Edits to a nanobody against archaeal Gar1

The binder, a nanobody, covered a patch of strands and an adjoining loop on Gar1, a component of the H/ACA RNA-protein complex. All structures and binding outcomes described here were estimated by computation, and none was measured.

Target sequence: MNSHKRIRLLGAIQEIAFDGKYVVRATFAPNIGMSVLDNRKRVIGRVKRVFGPVNTPFVSIEPVDNYRLPDVVGKQVYVEGVDEHAKTKRRNG

Starting nanobody, numbered sequentially along the chain: QVQLVESGGGLVQAGGSLRLSCVVSGSVTVVLRAGWYRQAPGKQRELVAAILLIRGTKYVDSVKGRFTISKDNAKKTVYLQMNSLKPEDTADYFCNLALYSNPDDGVWGQGTQVTVSS

A model of the two together, with the target as the first chain:
């Protein structure tokens, strides 16, 4: 059953790391395994790790394919998750 | 295992240029800091230039405007372009990566010697 899906801006890709993962400077800490989308709502990867400063964490994203485009740096990406807000509005991430 | 191999050092006259390369091999994760350090005989190792994931680039004052650090993550290479070299730049130059998996001292190369003659 599809629950309400929420798409939230994660941040901009700062670089493609040496292992090919995307590194995003984020405004919040997403859950591991969340789908990551581009601005056309295509799934481009999944959240692998979250690390760094508490207020502006870095997020490492495992890409869904072997292709890494140098021109992705600077692009905004989004996370998609099950929207538990359909049950409550007090959750603050 | 991560390994770093520096190259590009040598003998150069004052005013000349050199480009150092640091080739990274092995399983490299997220790089927190990529940097070049130098050590002249009888002196402590000092930072020359670094690229920091959090803050961008940093340089020691004595090389600002003359040296440029860069990296090419696709080629797993860190560079130091050294222009307007002075005899005081004579040192052994070392590449260092601070990794997410080993953030403290990180991984060091064996160094490449730069000698600047008058």
């Amino acid at each position: 059953m599809n629950s309400h899906k929420r798409i939230r801006l994660l941040g901009a890709i700062q670089e493609i790391a040496f292992d090919g993962k995307y590194v995003v400077r984020a405004t919040f800490a997403p859950n591991i395994g969340m789908s990551v989308l581009d601005n056309r709502k295509r799934v481009i990867g999944r959240v692998k790790r979250v690390f760094g400063p508490v207020n502006t964490p870095f997020v490492s994203i495992e890409p869904v394919d072997n292709y890494r485009l140098p021109d992705v740096v600077g692009k905004q990406v989004y996370v998609e998750g099950v929207d538990e807000h359909a049950k409550t509005k007090r959750r603050n991430g | 295992q991560v390994q770093l191999v520096e190259s590009g050092g040598g003998l150069v006259q004052a005013g000349g240029s050199l480009r150092l390369s640091c080739v990274v091999s092995g399983s490299v994760t997220v790089v927190l800091r990529a940097g070049w350090y130098r050590q002249a005989p009888g002196k402590q190792r000092e930072l020359v230039a670094a690229i920091l994931l959090i803050r961008g680039t940093k340089y020691v004052d004595s090389v600002k405007g003359r040296f440029t650090i860069s990296k090419d993550n696709a080629k797993k290479t860190v560079y130091l372009q050294m222009n307007s070299l002075k005899p005081e730049d004579t040192a052994d130059y070392f590449c260092n990566l601070a990794l997410y998996s080993n953030p403290d001292d990180g991984v060091w190369g064996q160094g490449t010697q730069v000698t600047v003659s008058s």

At the start, the target's loop residue Phe18 was surrounded by binder Val28 and Val31 of CDR1 and framework residues Val24, Asn73 and Lys76. Binder Val30, Leu53, Ile54 and Tyr100 lay over the strands carrying target Phe51 and Phe58. Binder Lys71 formed a salt bridge with target Glu15.

The first variant, Val31Met in CDR1, was predicted to destabilize binding. Valine had packed against target Phe18, whereas the methionine variant could not be placed reliably on the target. The longer, more flexible side chain may have fitted poorly beside the ring.

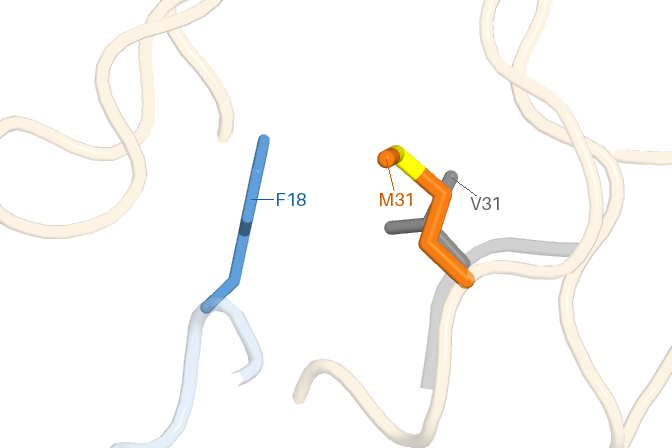
Val31Met beside target Phe18, with the old side chain in gray, the new one in orange and target residues in blue. In every panel, a dashed line is a polar contact in that particular model; the discussion ignores those that don't recur across predictions.

With Leu53Tyr in CDR2, predicted binding deteriorated. Leucine had packed against target Glu15, Phe51 and Phe58 while its backbone hydrogen-bonded to Gln14. Tyrosine gave no dependable binding arrangement, possibly because its rigid ring was too large for this space.

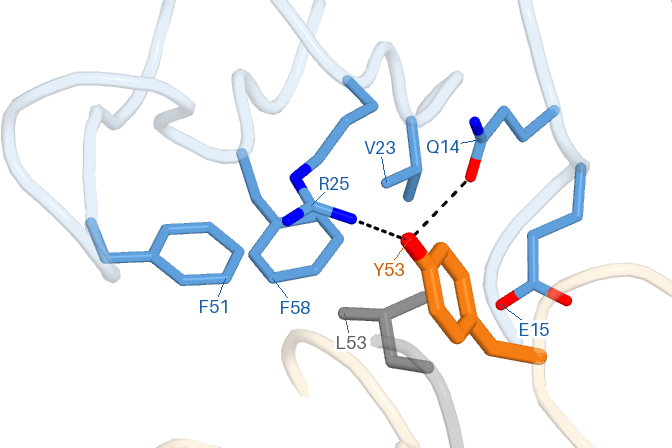
Leu53Tyr among target Gln14, Glu15, Val23, Phe51 and Phe58.

Val28Phe in CDR1 rendered the nanobody a less potent binder in the prediction. Valine had rested on target Phe18, and with phenylalanine the position of the binder became uncertain. Aromatic rings can stack well, but there may have been no room for another here.

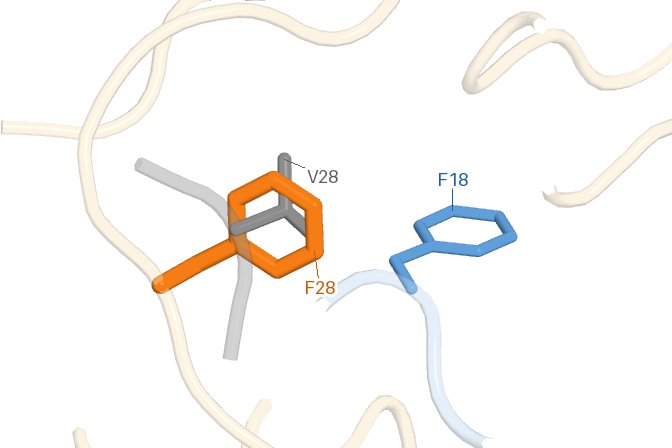
Val28Phe next to target Phe18.

The Val31Trp variant was expected to bind less tightly than the best design so far, still the starting sequence. Valine's contact with target Phe18 gave way to an unresolved complex, as with methionine, again suggesting limited space.

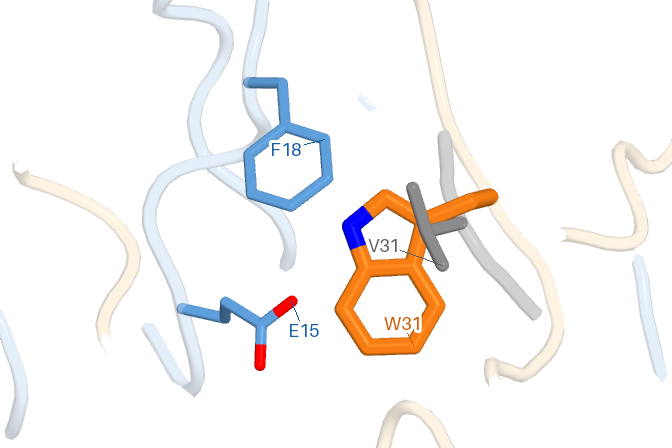
Val31Trp near target Glu15 and Phe18.

When Ile54Met was made in CDR2, binding was predicted to be poorer. Isoleucine had packed against target Pro53 and Phe58, but no convincing complex emerged with methionine. Both are hydrophobic, so the extra reach or flexibility was the likelier cause.

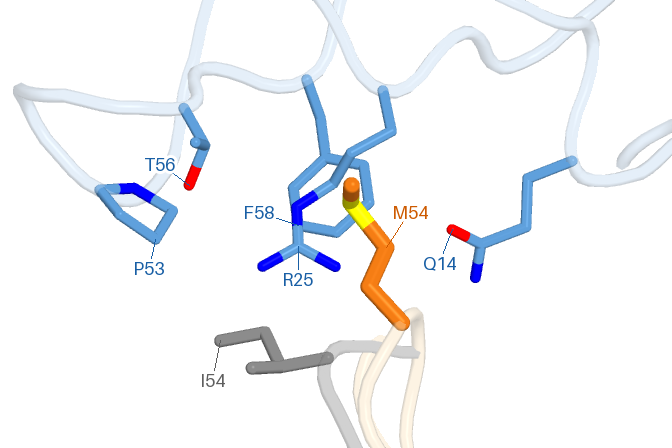
Ile54Met, laid onto the earlier design's pose, near target Pro53 and Phe58.

Tyr100Leu in CDR3 was computed to stabilize binding and was carried forward. Both residues packed against target Arg49 and Phe51, so the contacts alone did not explain the gain. The smaller leucine may have settled more easily against the ring and the nonpolar stem of the arginine.

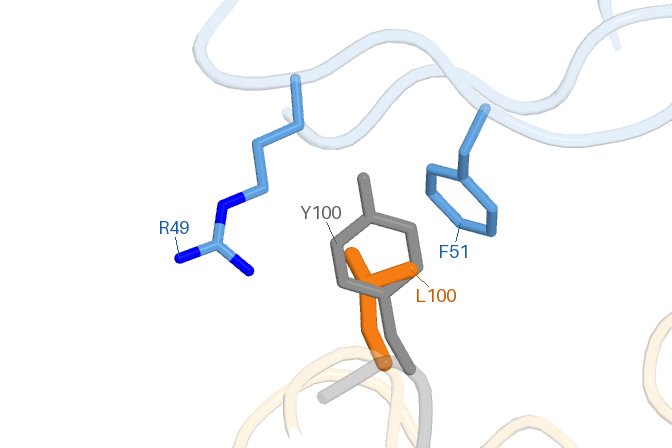
Tyr100Leu beside target Arg49 and Phe51.

With Thr29Ser in CDR1, predicted binding improved, and this edit was also kept. Threonine had only grazed target Phe18 and Asp19. Serine formed a backbone-to-backbone hydrogen bond with Phe18, and both hydrogen-bonded to and packed against Asp19. Removing the methyl group probably let the loops approach closely while preserving a hydroxyl suited to the acidic neighbour.

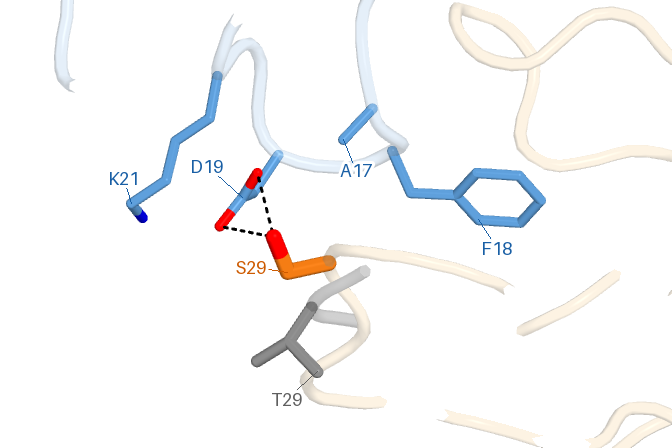
Thr29Ser with target Ala17, Phe18, Asp19 and Lys21.

Val31Ile left the nanobody's predicted potency about the same and was not adopted. Isoleucine packed against target Phe18 as valine had, although binder Leu53 lost a contact it had by then made with target Val23. Isoleucine shares valine's branching close to the backbone, which may explain why it was tolerated where methionine and tryptophan were not.

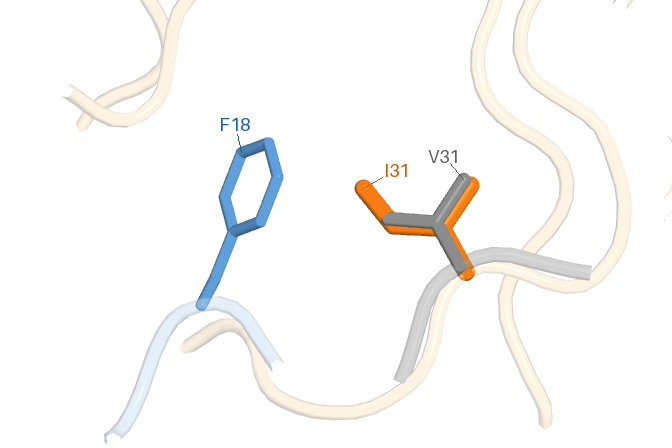
Val31Ile against target Phe18.

The Ser29Tyr variant was expected to bind far less tightly than the best design so far, which carried Tyr100Leu + Thr29Ser. Tyrosine retained the backbone bond with target Phe18 and the packing on Asp19, but lost the hydrogen bond to Asp19. That loss, along with the bulk of the ring, plausibly accounted for the large drop.

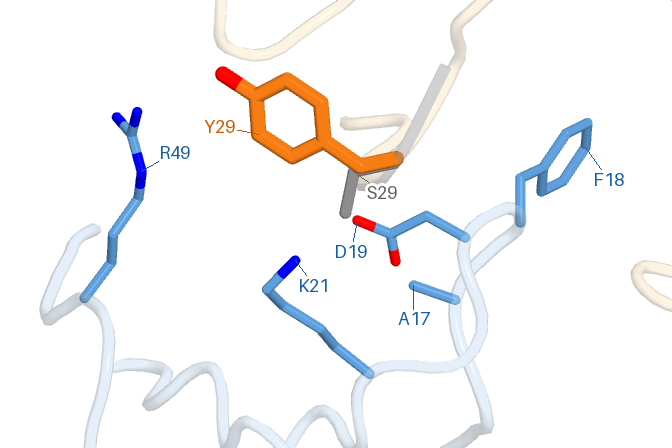
Ser29Tyr near target Phe18, Asp19, Lys21 and Arg49.

When Leu53Ile was made, predicted binding was comparable, and leucine was retained. Isoleucine kept the backbone hydrogen bond to target Gln14 and the packing on Phe58, while giving up Val23 and Phe51. Together with the tyrosine result, this suggested that a medium-sized aliphatic side chain mattered more than the exact set of contacts.

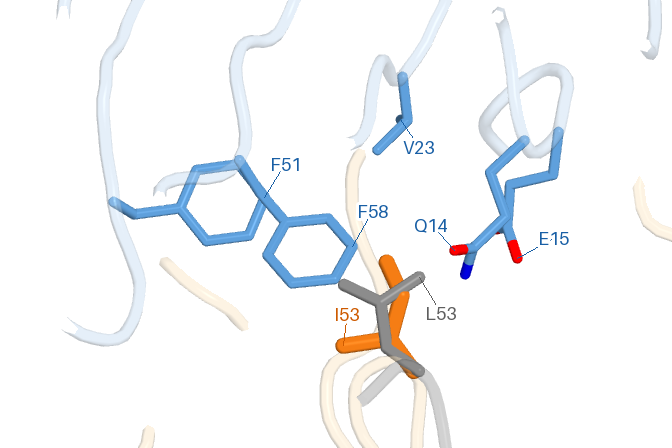
Leu53Ile among target Gln14, Val23, Phe51 and Phe58.

Val28Pro was predicted to destabilize binding. Proline still packed against target Phe18 and added a backbone-to-backbone hydrogen bond with Asp19, which binder Ser27 now also touched. However, binder Ser29 lost its hydrogen bonds to Phe18 and Asp19 and its packing on Asp19. Proline's constrained backbone probably rearranged CDR1, trading away more than it gained.

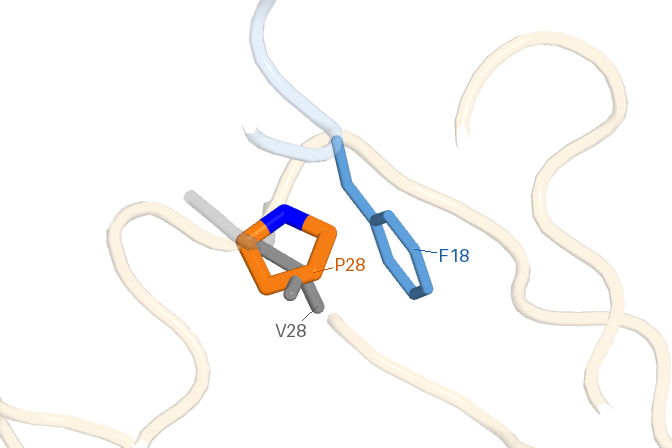
Val28Pro beside target Phe18.

With Val30Ser in CDR1, predicted binding deteriorated sharply. Valine had packed against target Phe51, and the serine variant had no trustworthy placement on the target. A small polar side chain would cover that ring poorly, suggesting that this hydrophobic contact helped anchor the loop.

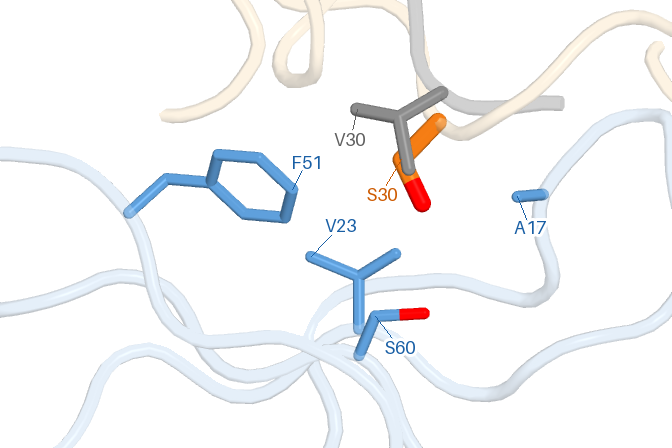
Val30Ser near target Ala17, Val23, Phe51 and Ser60.

Ser29Asp made the nanobody a less potent binder in the model. Aspartate formed a salt bridge with target Arg49 but lost all of serine's contacts with Phe18 and Asp19. Repulsion from the negatively charged Asp19 may have displaced it, and the new charge pair apparently did not compensate.

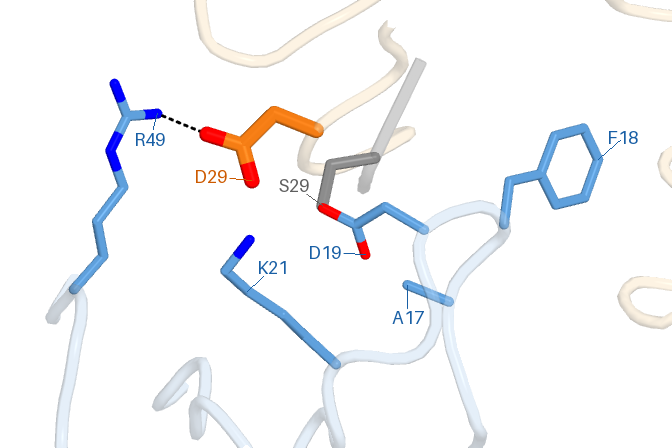
Ser29Asp with target Phe18, Asp19, Lys21 and Arg49.

The Leu100Pro variant was expected to bind about as well as the best design so far and was not taken forward. Leucine had packed against target Arg49 and Phe51, whereas proline made no persistent contact with the target. That packing therefore seemed dispensable, and the earlier gain may have come mainly from removing tyrosine.

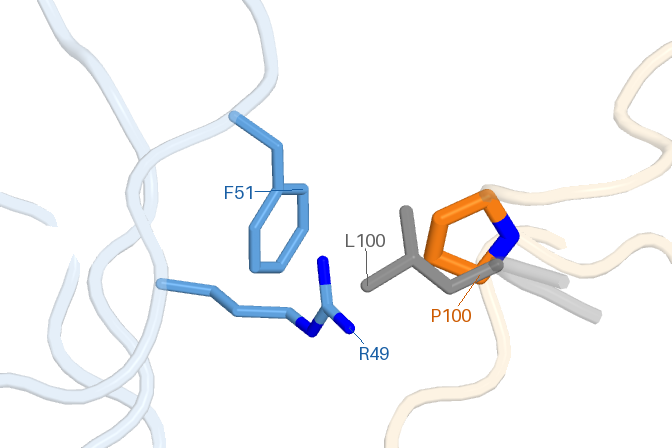
Leu100Pro near target Arg49 and Phe51.

When Val31Tyr was made, binding was predicted to be far poorer. Valine's packing on target Phe18 was replaced by a complex that could not be modelled with confidence. This agreed with the inference that the position accommodated only compact, branched side chains among those tried.

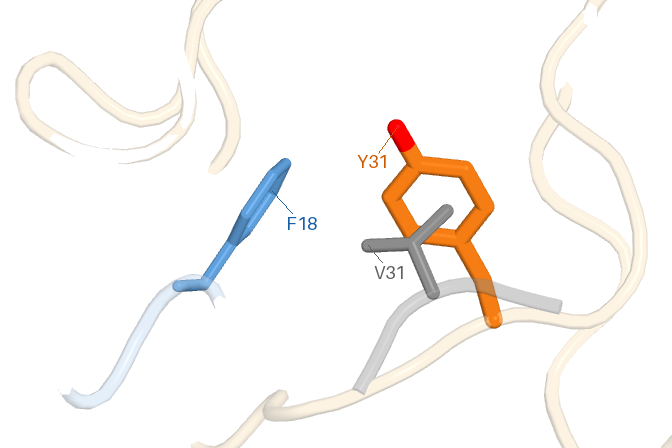
Val31Tyr next to target Phe18.

Ile54Ala was computed to stabilize binding and was kept. In the best design so far, isoleucine packed against target Pro53 and Phe58, and its backbone hydrogen-bonded to Arg25. Alanine preserved the Arg25 bond and the Phe58 contact but no longer reached Pro53. A lost contact does not itself explain a gain, though relief of crowding would fit both this result and the decline with methionine.

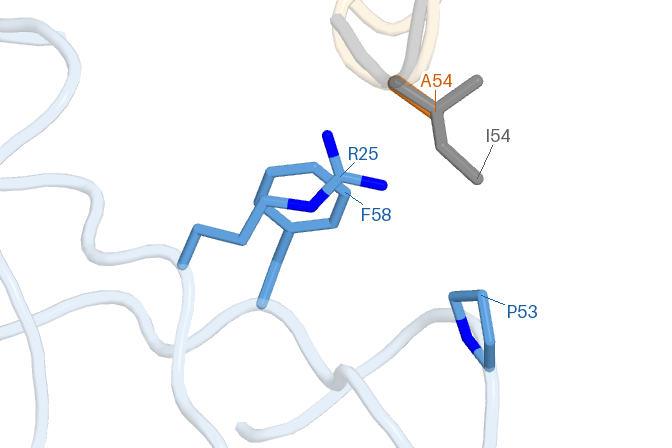
Ile54Ala with target Arg25, Pro53 and Phe58.

The best design overall carried Thr29Ser + Ile54Ala + Tyr100Leu. It was predicted to bind far better than the starting nanobody, although its modelled interface was only moderately certain.

Final sequence: QVQLVESGGGLVQAGGSLRLSCVVSGSVSVVLRAGWYRQAPGKQRELVAAILLARGTKYVDSVKGRFTISKDNAKKTVYLQMNSLKPEDTADYFCNLALLSNPDDGVWGQGTQVTVSS

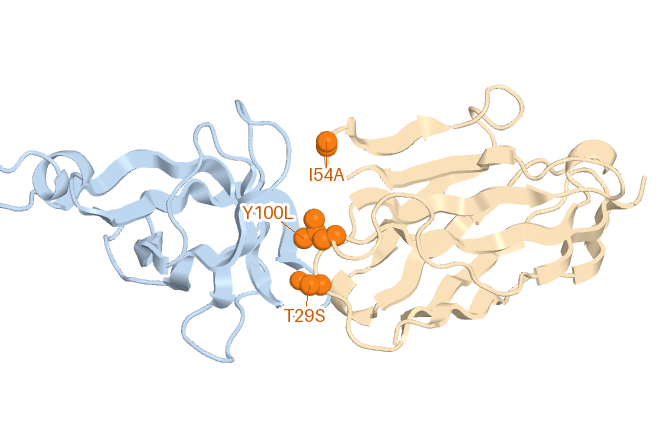
The final complex, with the target in pale blue, the binder in pale orange and the side chains that differ from the start as orange spheres.

The predictions favored a close fit of compact side chains on this target, and every retained edit made a residue smaller. Around target Phe18, they favored valine at binder position 28 and valine or isoleucine at 31. At position 29 they favored serine, hydrogen-bonded to Asp19 and the Phe18 backbone. Framework Val24, Asn73 and Lys76 also lined Phe18, and Lys71 paired with target Glu15, but these positions were not varied.

Over target Phe51 and Phe58, the predictions favored hydrophobic valine at binder position 30, leucine or isoleucine at 53, and alanine at 54, with the CDR2 backbone bonded to target Gln14 and Arg25. Position 100 accepted leucine or proline and appeared not to need direct contact. They disfavored aromatic residues at 28, 29, 31, 53 and 100, methionine at 31 and 54, serine at 30, and edits that pulled position 29 away from the target loop, such as proline at 28 or aspartate at 29 itself.